Side-chain swaps in an antibody against the YeeJ Big-1 domain

The target is the Big-1 domain of the inverse autotransporter adhesin YeeJ from Escherichia coli O157:H7.

Target sequence: KLTLSASSPLIGVNSPTGATLTATLTSANGTPVEGQVINFSVTPEGATLSGGKVRTNSSGQAPVVLTSNKVGTYTVTASFHNGVTIQTQTIVKV

Starting antibody Fv, numbered sequentially along each chain: VH: QVQLVQSGAEVKKPGSSVKVSCKASGYTFTNYLISWVRQAPGQGLEYLGYIWPPLNFDNYNEKFKGRVTITADKSTSTAYMELSSLRSEDTAVYYCAREPLRRYLGPLEYVWGQGTMVTVSS VL: DVVMTQSPLSLPVTLGQPASISCRSSQSLVDSNGYTDLNWFQQRPGQSPRRLIYKVSNRDSGVPDRFSGSGSGTDFTLKISRVEAEDVGVYYCMQSEDGLGTFGQGTKLEIK

In silico complex, binder last:
């Protein structure tokens, strides 16, 4: 199971702190899954993520930060592949 | 004005643990990773892991998983690296570094501590 | 996982002459958003490392313009257009695509 949350659904243009997006990966039993790579992407163009890949920690969490110098509505996708791809999305407005 | 000041040199016996501190000043703790890198005498740089203090998010080089623990105390702006089950091969200078989150808003400084020599000998 | 290989490992250079250091990764460093997080560090004798170049080709603040970075995919190069005495030291490339750094072996630059 993969979920994605944002620290704020709305940030200012050129916000120095941006929005933190945290992916959480858990097994069917709710146990955190450590050491797995979560891929992040953002659409449309105009926003920047702090990284495209993050390994989950012992709490099953993988954070990235979104910033932008362009007004827009951006969809962030987190995905995980282990033979099949699972993914989730959330929206951040700038 | 940004500084990372590390604790002093340590001499340790095999099998023991060492905890090195890294006190940060001159910046807001929230926008940077604190990473730890070591360098054995005459050798290259080796990355151990990092912590992002606001989320207490830590991650480790697989080579050291199980032996290294990286923590942060936000109230004192201090990061710690603890390495257990020390061996002679762990003799090295250990550096902390402020690693920027790779944000689009331009370059953020990459800042290094002065290094802490850890010597493991019987 | 990702292996970073530098060449040469030892680089004697005459003062005033150019120098070039290669870094090759075992897999492409281009992420899903089109960015490449490839950095170059300098370590002068007896000092902590210092970042020179980030994101392949961007010079850090205070780094002289005689240093330049280039490359893409798996092959990257650091160039010094005119070597000066203070350039003596060891140079490392580092990738950090998944947040954890991986250094190359280092290239020792010396004045011959």
């Amino acid at each position: 199971k993969l979920t994605l949350s944002a620290s704020s659904p709305l940030i200012g243009v050129n916000s120095p702190t941006g929005a933190t997006l945290t992916a959480t990966l858990t097994s069917a039993n709710g146990t955190p899954v450590e050491g797995q790579v979560i891929n992040f992407s953002v659409t449309p163009e105009g926003a920047t993520l702090s990284g495209g890949k993050v390994r989950t920690n012992s709490s099953g969490q993988a954070p990235v930060v979104l910033t932008s110098n362009k007004v827009g509505t951006y969809t962030v996708t987190a995905s995980f592949h282990n033979g099949v791809t699972i993914q989730t999305q959330t929206i951040v407005k700038v | 004005q940004v500084q990372l000041v590390q604790s002093g040199a340590e001499v340790k016996k095999p099998g023991s643990s060492v905890k090195v501190s890294c006190k940060a000043s001159g910046y807001t703790f929230t926008n940077y990773l604190i990473s730890w890198v070591r360098q054995a005498p005459g050798q290259g740089l080796e990355y151990l892991g990092y912590i992002w203090p606001p989320l207490n998010f830590d991650n480790y080089n697989e080579k050291f998983k199980g032996r290294v623990t990286i923590t942060a105390d936000k109230s004192t702006s201090t990061a710690y690296m603890e390495l257990s089950s020390l061996r002679s091969e762990d003799t090295a200078v250990y550096y902390c570094a402020r690693e920027p989150l790779r944000r689009y808003l331009g370059p953020l400084e990459y800042v290094w501590g002065q290094g802490t020599m850890v010597t493991v000998s019987s | 996982d990702v292996v970073m290989t530098q060449s040469p490992l030892s680089l004697p250079v005459t003062l005033g002459q150019p120098a070039s250091i290669s870094c090759r990764s075992s897999q492409s460093l281009v992420d899903s958003n089109g960015y490449t997080d490839l950095n170059w560090f300098q370590q002068r004798p007896g000092q902590s490392p210092r970042r020179l170049i980030y994101k392949v080709s961007n010079r850090d603040s205070g780094v002289p313009d005689r240093f330049s970075g280039s490359g893409s995919g798996t092959d990257f190069t650091l160039k010094i257009s005119r070597v000066e005495a203070e350039d003596v030291g060891v140079y490392y490339c580092m990738q950090s695509e998944d947040g954890l750094g991986t250094f190359g072996q280092g290239t020792k630059l010396e004045i011959k």

Every structure and every effect on binding here is computed rather than measured, reflecting how a prediction model judges the interface.

1. Q: What does heavy Arg102→Lys do in CDR-H3? A: It is predicted to be tolerated, and the starting design remains the parent sequence. Lysine keeps the positive charge and rests against target Ser50, which arginine only grazes, but a few contacts elsewhere are lost.

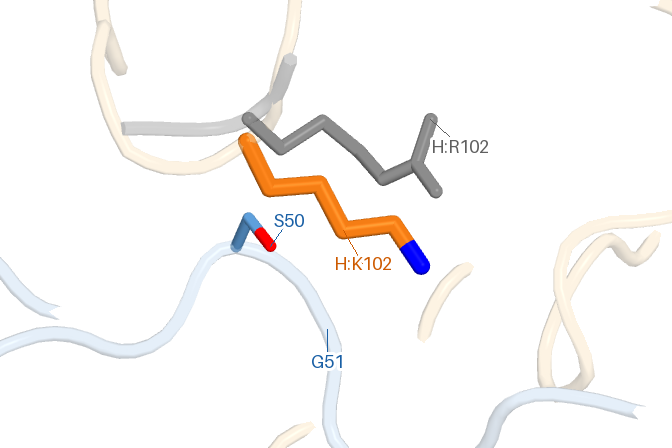
Heavy Arg102→Lys near target Ser50 and Gly51, with the old side chain gray, the new one orange and the target blue. Here and below, any dashes link polar atoms that lie close in one sampled model; the text follows the consensus of the predictions, so the two can differ.

2. Q: How does light Glu97→Val fare in CDR-L3? A: Predicted affinity is about the same, so the swap is not kept. Valine gives up the salt bridge to target Lys53 but still lies against it and adds a backbone hydrogen bond, perhaps an even trade.

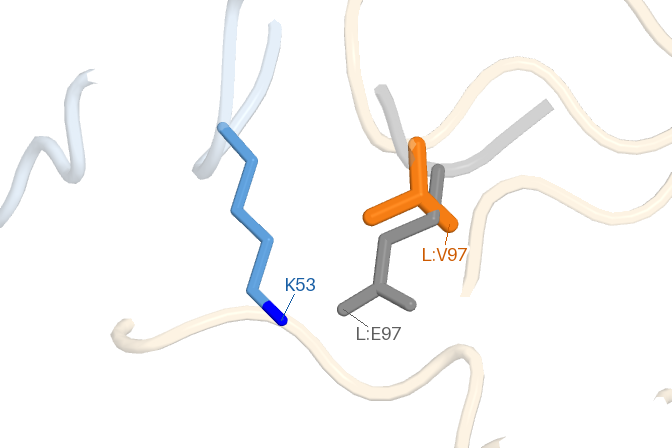
Light Glu97→Val beside target Lys53.

3. Q: What happens with heavy Pro54→Gln, heavy Arg103→Tyr and light Val30→Asp together? A: Predicted binding is stronger, and this mutant becomes the parent sequence. In CDR-H3, arginine only brushes target Thr48, whereas the tyrosine lies against Thr48, Ser50, Val65 and Thr67. The other two new residues make only glancing contacts. The broad ring may matter most, but no swap is tested alone.

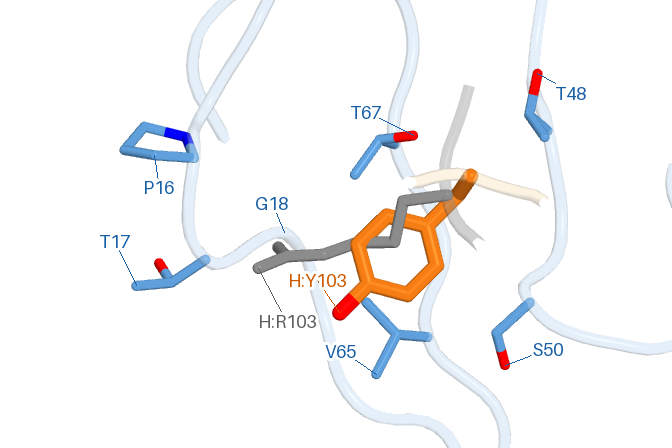
Heavy Arg103→Tyr with target residues including Thr48, Ser50, Val65 and Thr67.

4. Q: What does heavy Arg102→Lys do in this background? A: Predicted affinity increases, and the swap is carried forward. Arginine's contacts with target Ser50 and Gly51 give way to a backbone-to-backbone hydrogen bond with Ser50, while heavy Tyr103 reaches target Leu49. The same swap is neutral in mutant 1, so its value may depend on the neighboring tyrosine.

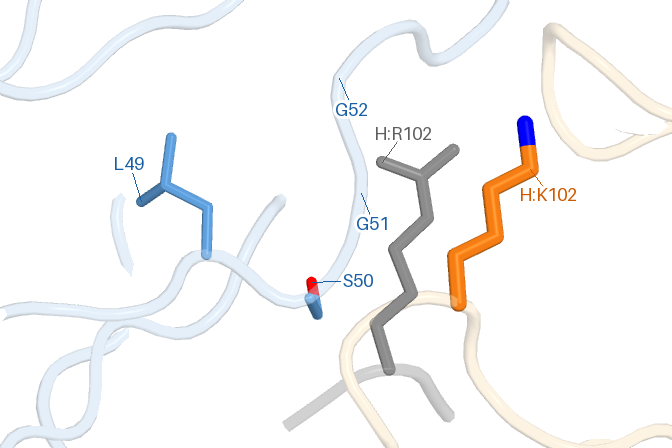
Heavy Arg102→Lys beside target Leu49, Ser50, Gly51 and Gly52.

5. Q: What about heavy Asp58→Tyr, light Asn33→Met and light Glu97→Asp? A: The set is predicted to be tolerated, leaving the parent sequence unchanged. Methionine trades a hydrogen bond to the target Phe40 backbone for contact with Ser41, and the new aspartate forms a salt bridge with target Lys53. Heavy Tyr103 loses packing against target Thr48 and Ser50, possibly offsetting the gains.

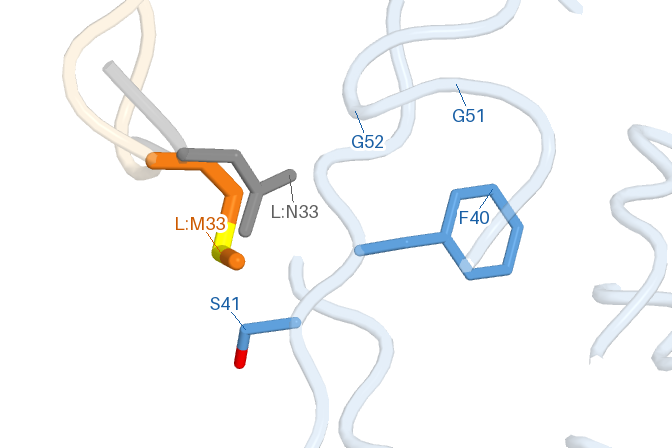
Light Asn33→Met near target Phe40, Ser41, Gly51 and Gly52.

6. Q: What is the effect of light Glu97→Trp? A: It is predicted to be advantageous and joins the parent sequence. Glutamate by now only skims target Lys53, while tryptophan settles against both Lys53 and Val37. Its large ring plausibly suits the nonpolar surface formed by the valine and the lysine's hydrocarbon stem. Heavy Phe57 also gains contact with target Gln61 and Ala62.

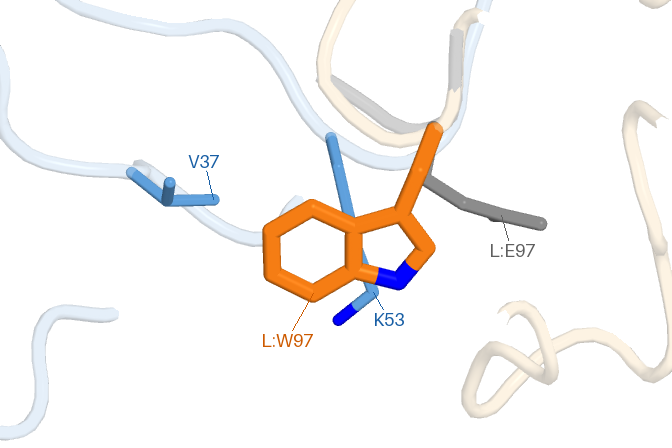
Light Glu97→Trp with target Val37 and Lys53.

7. Q: How does heavy Tyr103→His fare? A: Predicted binding is weaker, so tyrosine stays. Tyrosine lines the target loop from Leu49 to Gly52 and bonds to the Ser50 backbone, whereas histidine meets only Ser50 and Val65. Heavy Lys102 loses its own backbone bond too, suggesting that the larger ring helps hold the two loops together.

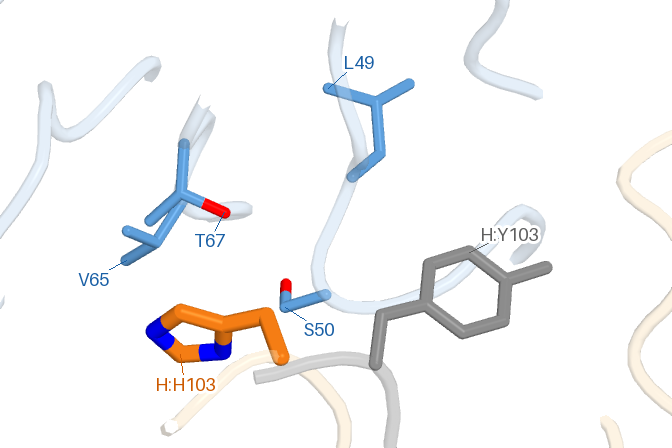
Heavy Tyr103→His near target Leu49, Ser50, Val65 and Thr67, with the old binder laid onto the new pose.

8. Q: What comes of heavy Trp52→Phe, heavy Lys102→Arg and light Trp97→Glu? A: Predicted affinity decreases sharply, and the mutant is dropped. It undoes two earlier gains and shrinks the CDR-H2 ring that covers target Ser50, Pro63 and Val65. No reliable bound structure emerges, so the new contacts are unknown.

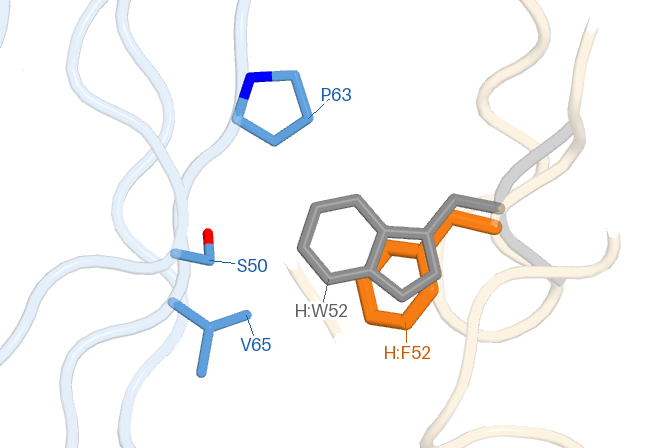
Heavy Trp52→Phe with target Ser50, Pro63 and Val65.

9. Q: What about heavy Leu55→Ile, heavy Phe57→Met and light Asp98→Asn? A: The trio is predicted to be severely damaging, and the antibody cannot be placed with confidence. In the parent sequence, the two CDR-H2 residues cover the target strands around Pro63, and light Asp98 forms a salt bridge with target Arg55. Losing shape, ring or charge could each contribute.

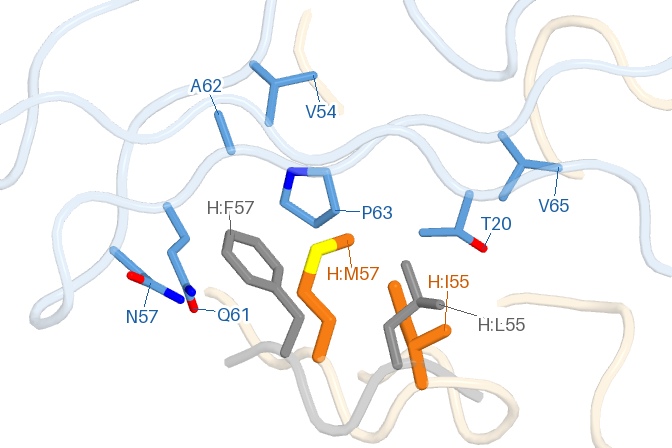
Heavy Phe57→Met and Leu55→Ile with target residues including Thr20, Asn57, Pro63 and Val65.

10. Q: What do heavy Leu101→Gln, heavy Tyr103→Asn and light Trp97→Ser do together? A: Predicted binding is much weaker. Asparagine touches only target Ser50, serine no longer reaches target Val37, and glutamine finds no lasting partner. Replacing two broad rings with small polar groups probably leaves too little surface in contact.

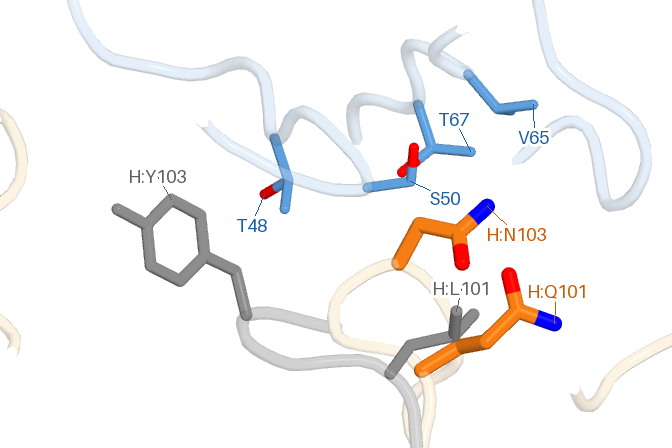
Heavy Tyr103→Asn and Leu101→Gln near target Thr48, Ser50, Val65 and Thr67, with the old binder laid onto the new pose.

11. Q: How does light Ser96→Gln fare in CDR-L3? A: Predicted affinity decreases. Neither residue holds a contact with the target, so there is no direct explanation. The effect may be indirect, since heavy-chain hydrogen bonds to target Ser50 and Asn57 disappear.

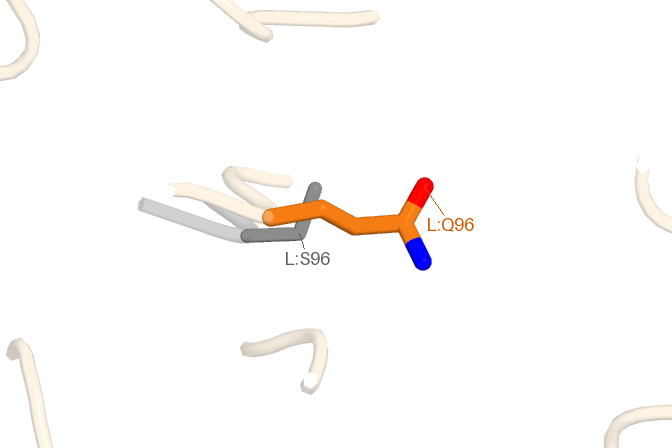
Light Ser96→Gln, with no target residue close enough to draw.

12. Q: What does light Asp31→Ala do in CDR-L1? A: Predicted binding is probably weaker, and the swap is left out. Aspartate only grazes target Lys53, and alanine loses even that. Any cost may come from heavy Tyr103, which lets go of target Leu49 and Ser50.

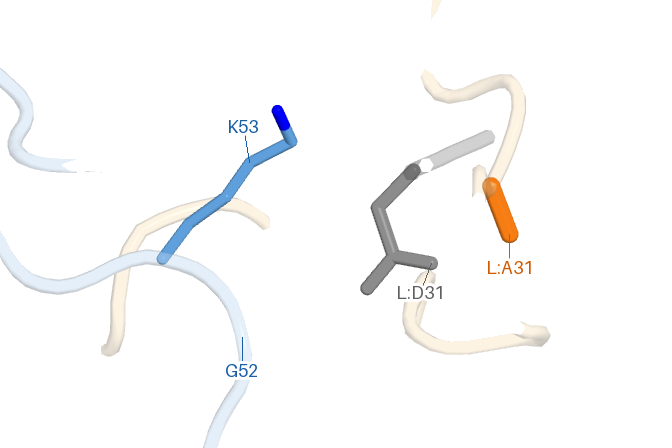
Light Asp31→Ala near target Gly52 and Lys53.

13. Q: What is the effect of light Gly99→Glu in CDR-L3? A: It is predicted to be tolerated but is not adopted. The added side chain reaches target Val54, while heavy Asp58 loses its backbone hydrogen bond to target Asn57. There seems to be room here, though filling it brings no clear gain.

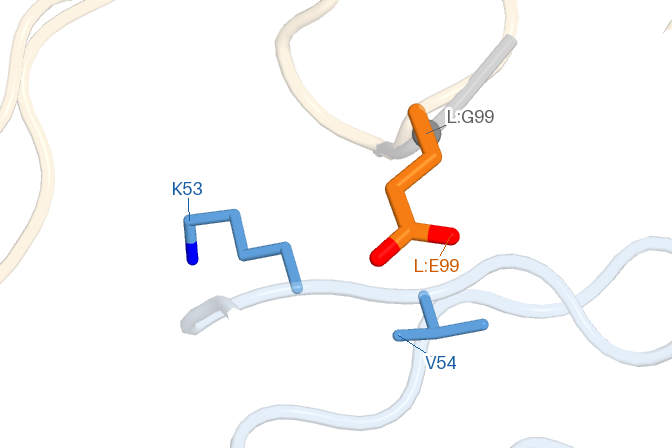
Light Gly99→Glu beside target Lys53 and Val54.

14. Q: What happens with heavy Leu55→Tyr, heavy Asn59→Thr and light Asp98→Phe? A: Predicted affinity decreases steeply, and no trustworthy complex is modelled. In the parent sequence, heavy Asn59 and light Asp98 both hydrogen-bond to the target Arg55 backbone, and the aspartate also pairs with its charge. Phenylalanine cannot form that salt bridge, and tyrosine may fit poorly in leucine's place by target Thr20, Pro63 and Val65.

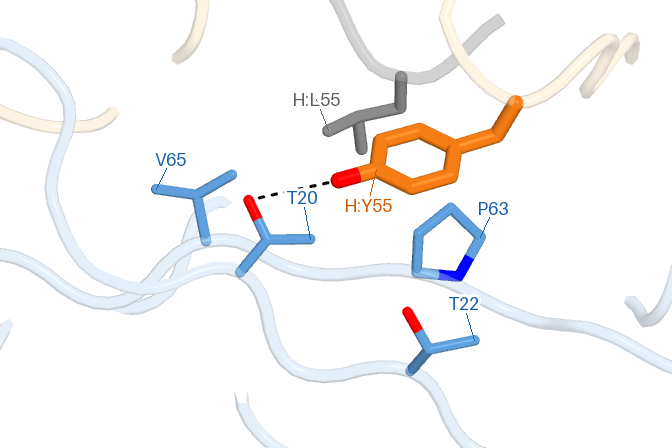
Heavy Leu55→Tyr with target Thr20, Thr22, Pro63 and Val65.

15. Q: How about heavy Leu55→Met, heavy Asn59→Tyr and light Asp98→Tyr? A: This set is predicted to be highly damaging, again without a dependable structure. Like mutants 9 and 14, it removes the acid facing target Arg55. All three also replace heavy Leu55, so the two effects cannot be separated.

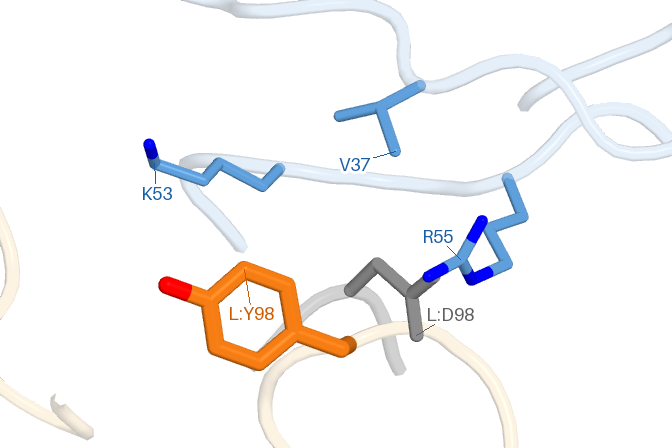
Light Asp98→Tyr with target Val37, Lys53 and Arg55.

16. Q: What comes of heavy Phe57→Lys, Asn59→Leu and Leu101→Tyr? A: Predicted binding is far weaker, and the antibody's placement is uncertain. The phenylalanine spans target Val54, Asn57, Gln61, Ala62 and Pro63, a surface that a flexible, charged lysine may suit poorly. Leucine also lacks asparagine's hydrogen-bonding amide. Light Asp98 is intact here, so keeping that acid is not enough.

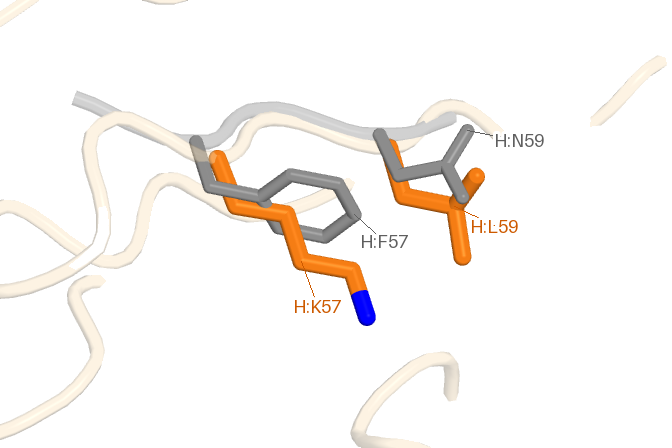
Heavy Phe57→Lys and Asn59→Leu, with the old binder laid onto the new pose and no target residue drawn.

17. Q: What does light Trp97→Met do? A: Predicted affinity decreases greatly. Methionine loses target Val37 and only brushes Gly52 and Lys53. The antibody shifts, and heavy Leu55 comes away from target Thr20 and Pro63. Hydrophobicity alone appears unable to replace the broad, rigid ring.

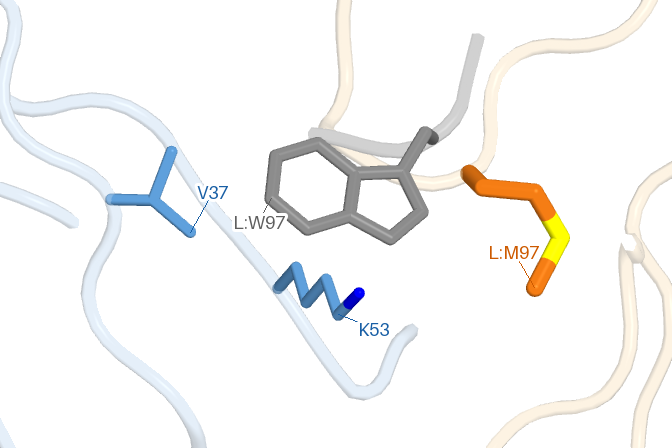
Light Trp97→Met with target Val37 and Lys53.

18. Q: How does light Trp97→Lys fare? A: The swap is predicted to be very damaging. Lysine still lies against target Lys53 but misses Val37, and heavy Phe57 loses target Gln61 and Ala62. Neighboring positive charges may add a cost, though the methionine result points to the missing ring as the shared cause.

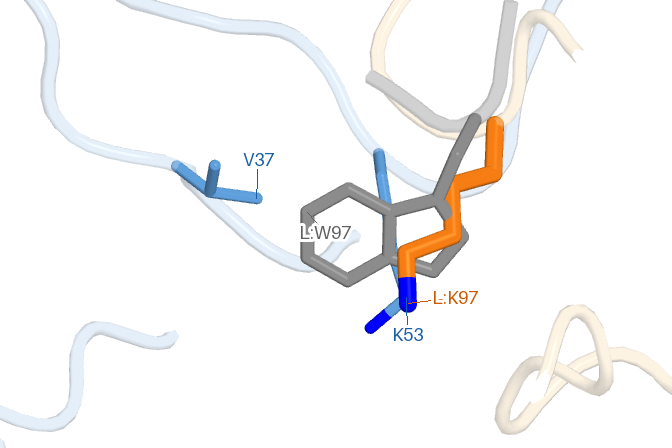
Light Trp97→Lys with target Val37 and Lys53.

19. Q: What is the effect of heavy Tyr104→Leu in CDR-H3? A: Predicted binding is weaker, and the parent sequence stands. Tyrosine only skims target Thr48, Leu49 and Ser50, while leucine rests against target Val65. However, heavy Lys102 and Tyr103 both lose their backbone bonds to target Ser50, so heavy Tyr104 may help position its neighbors.

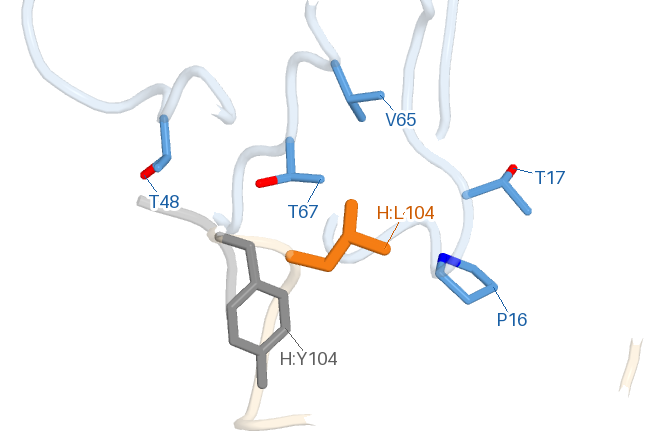
Heavy Tyr104→Leu near target Pro16, Thr17, Thr48, Val65 and Thr67.

The best design overall is mutant 6, which carries heavy Pro54→Gln, Arg102→Lys and Arg103→Tyr with light Val30→Asp and Glu97→Trp. Its predicted binding is far stronger than the starting design's, and its interface is modelled with moderate confidence.

Final sequence: VH: QVQLVQSGAEVKKPGSSVKVSCKASGYTFTNYLISWVRQAPGQGLEYLGYIWPQLNFDNYNEKFKGRVTITADKSTSTAYMELSSLRSEDTAVYYCAREPLKYYLGPLEYVWGQGTMVTVSS VL: DVVMTQSPLSLPVTLGQPASISCRSSQSLDDSNGYTDLNWFQQRPGQSPRRLIYKVSNRDSGVPDRFSGSGSGTDFTLKISRVEAEDVGVYYCMQSWDGLGTFGQGTKLEIK

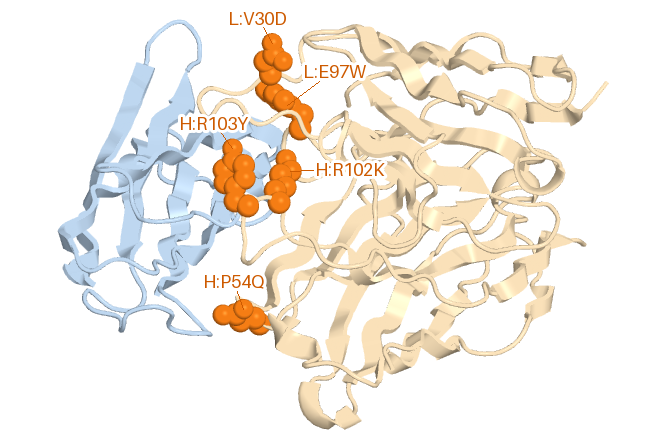
The final complex, with the target pale blue, the antibody pale orange and the side chains that differ from the start as orange spheres.

So what does this target want from a binder? The predictions favor broad aromatic side chains at two sites: light Trp97 against target Val37 and Lys53, and heavy Tyr103 along the target loop from Leu49 to Gly52. Beside that tyrosine they prefer lysine to arginine at heavy position 102, with both backbones bonded to target Ser50.

They also favor keeping the hydrophobic heavy Trp52, Leu55 and Phe57 around target Pro63, and the polar heavy Asn59 and acidic light Asp98 at target Arg55, although this evidence comes only from combined swaps. Framework salt bridges from heavy Lys65 to target Glu34 and from light Asp1 to target Arg55 are present but untested.

The changes to avoid are smaller or more flexible replacements for the key rings, and reworking several CDR-H2 contacts at once. Light Ser96, heavy Tyr104 and probably light Asp31 also call for care: they make little or no contact themselves, yet the swaps tried there weaken predicted binding.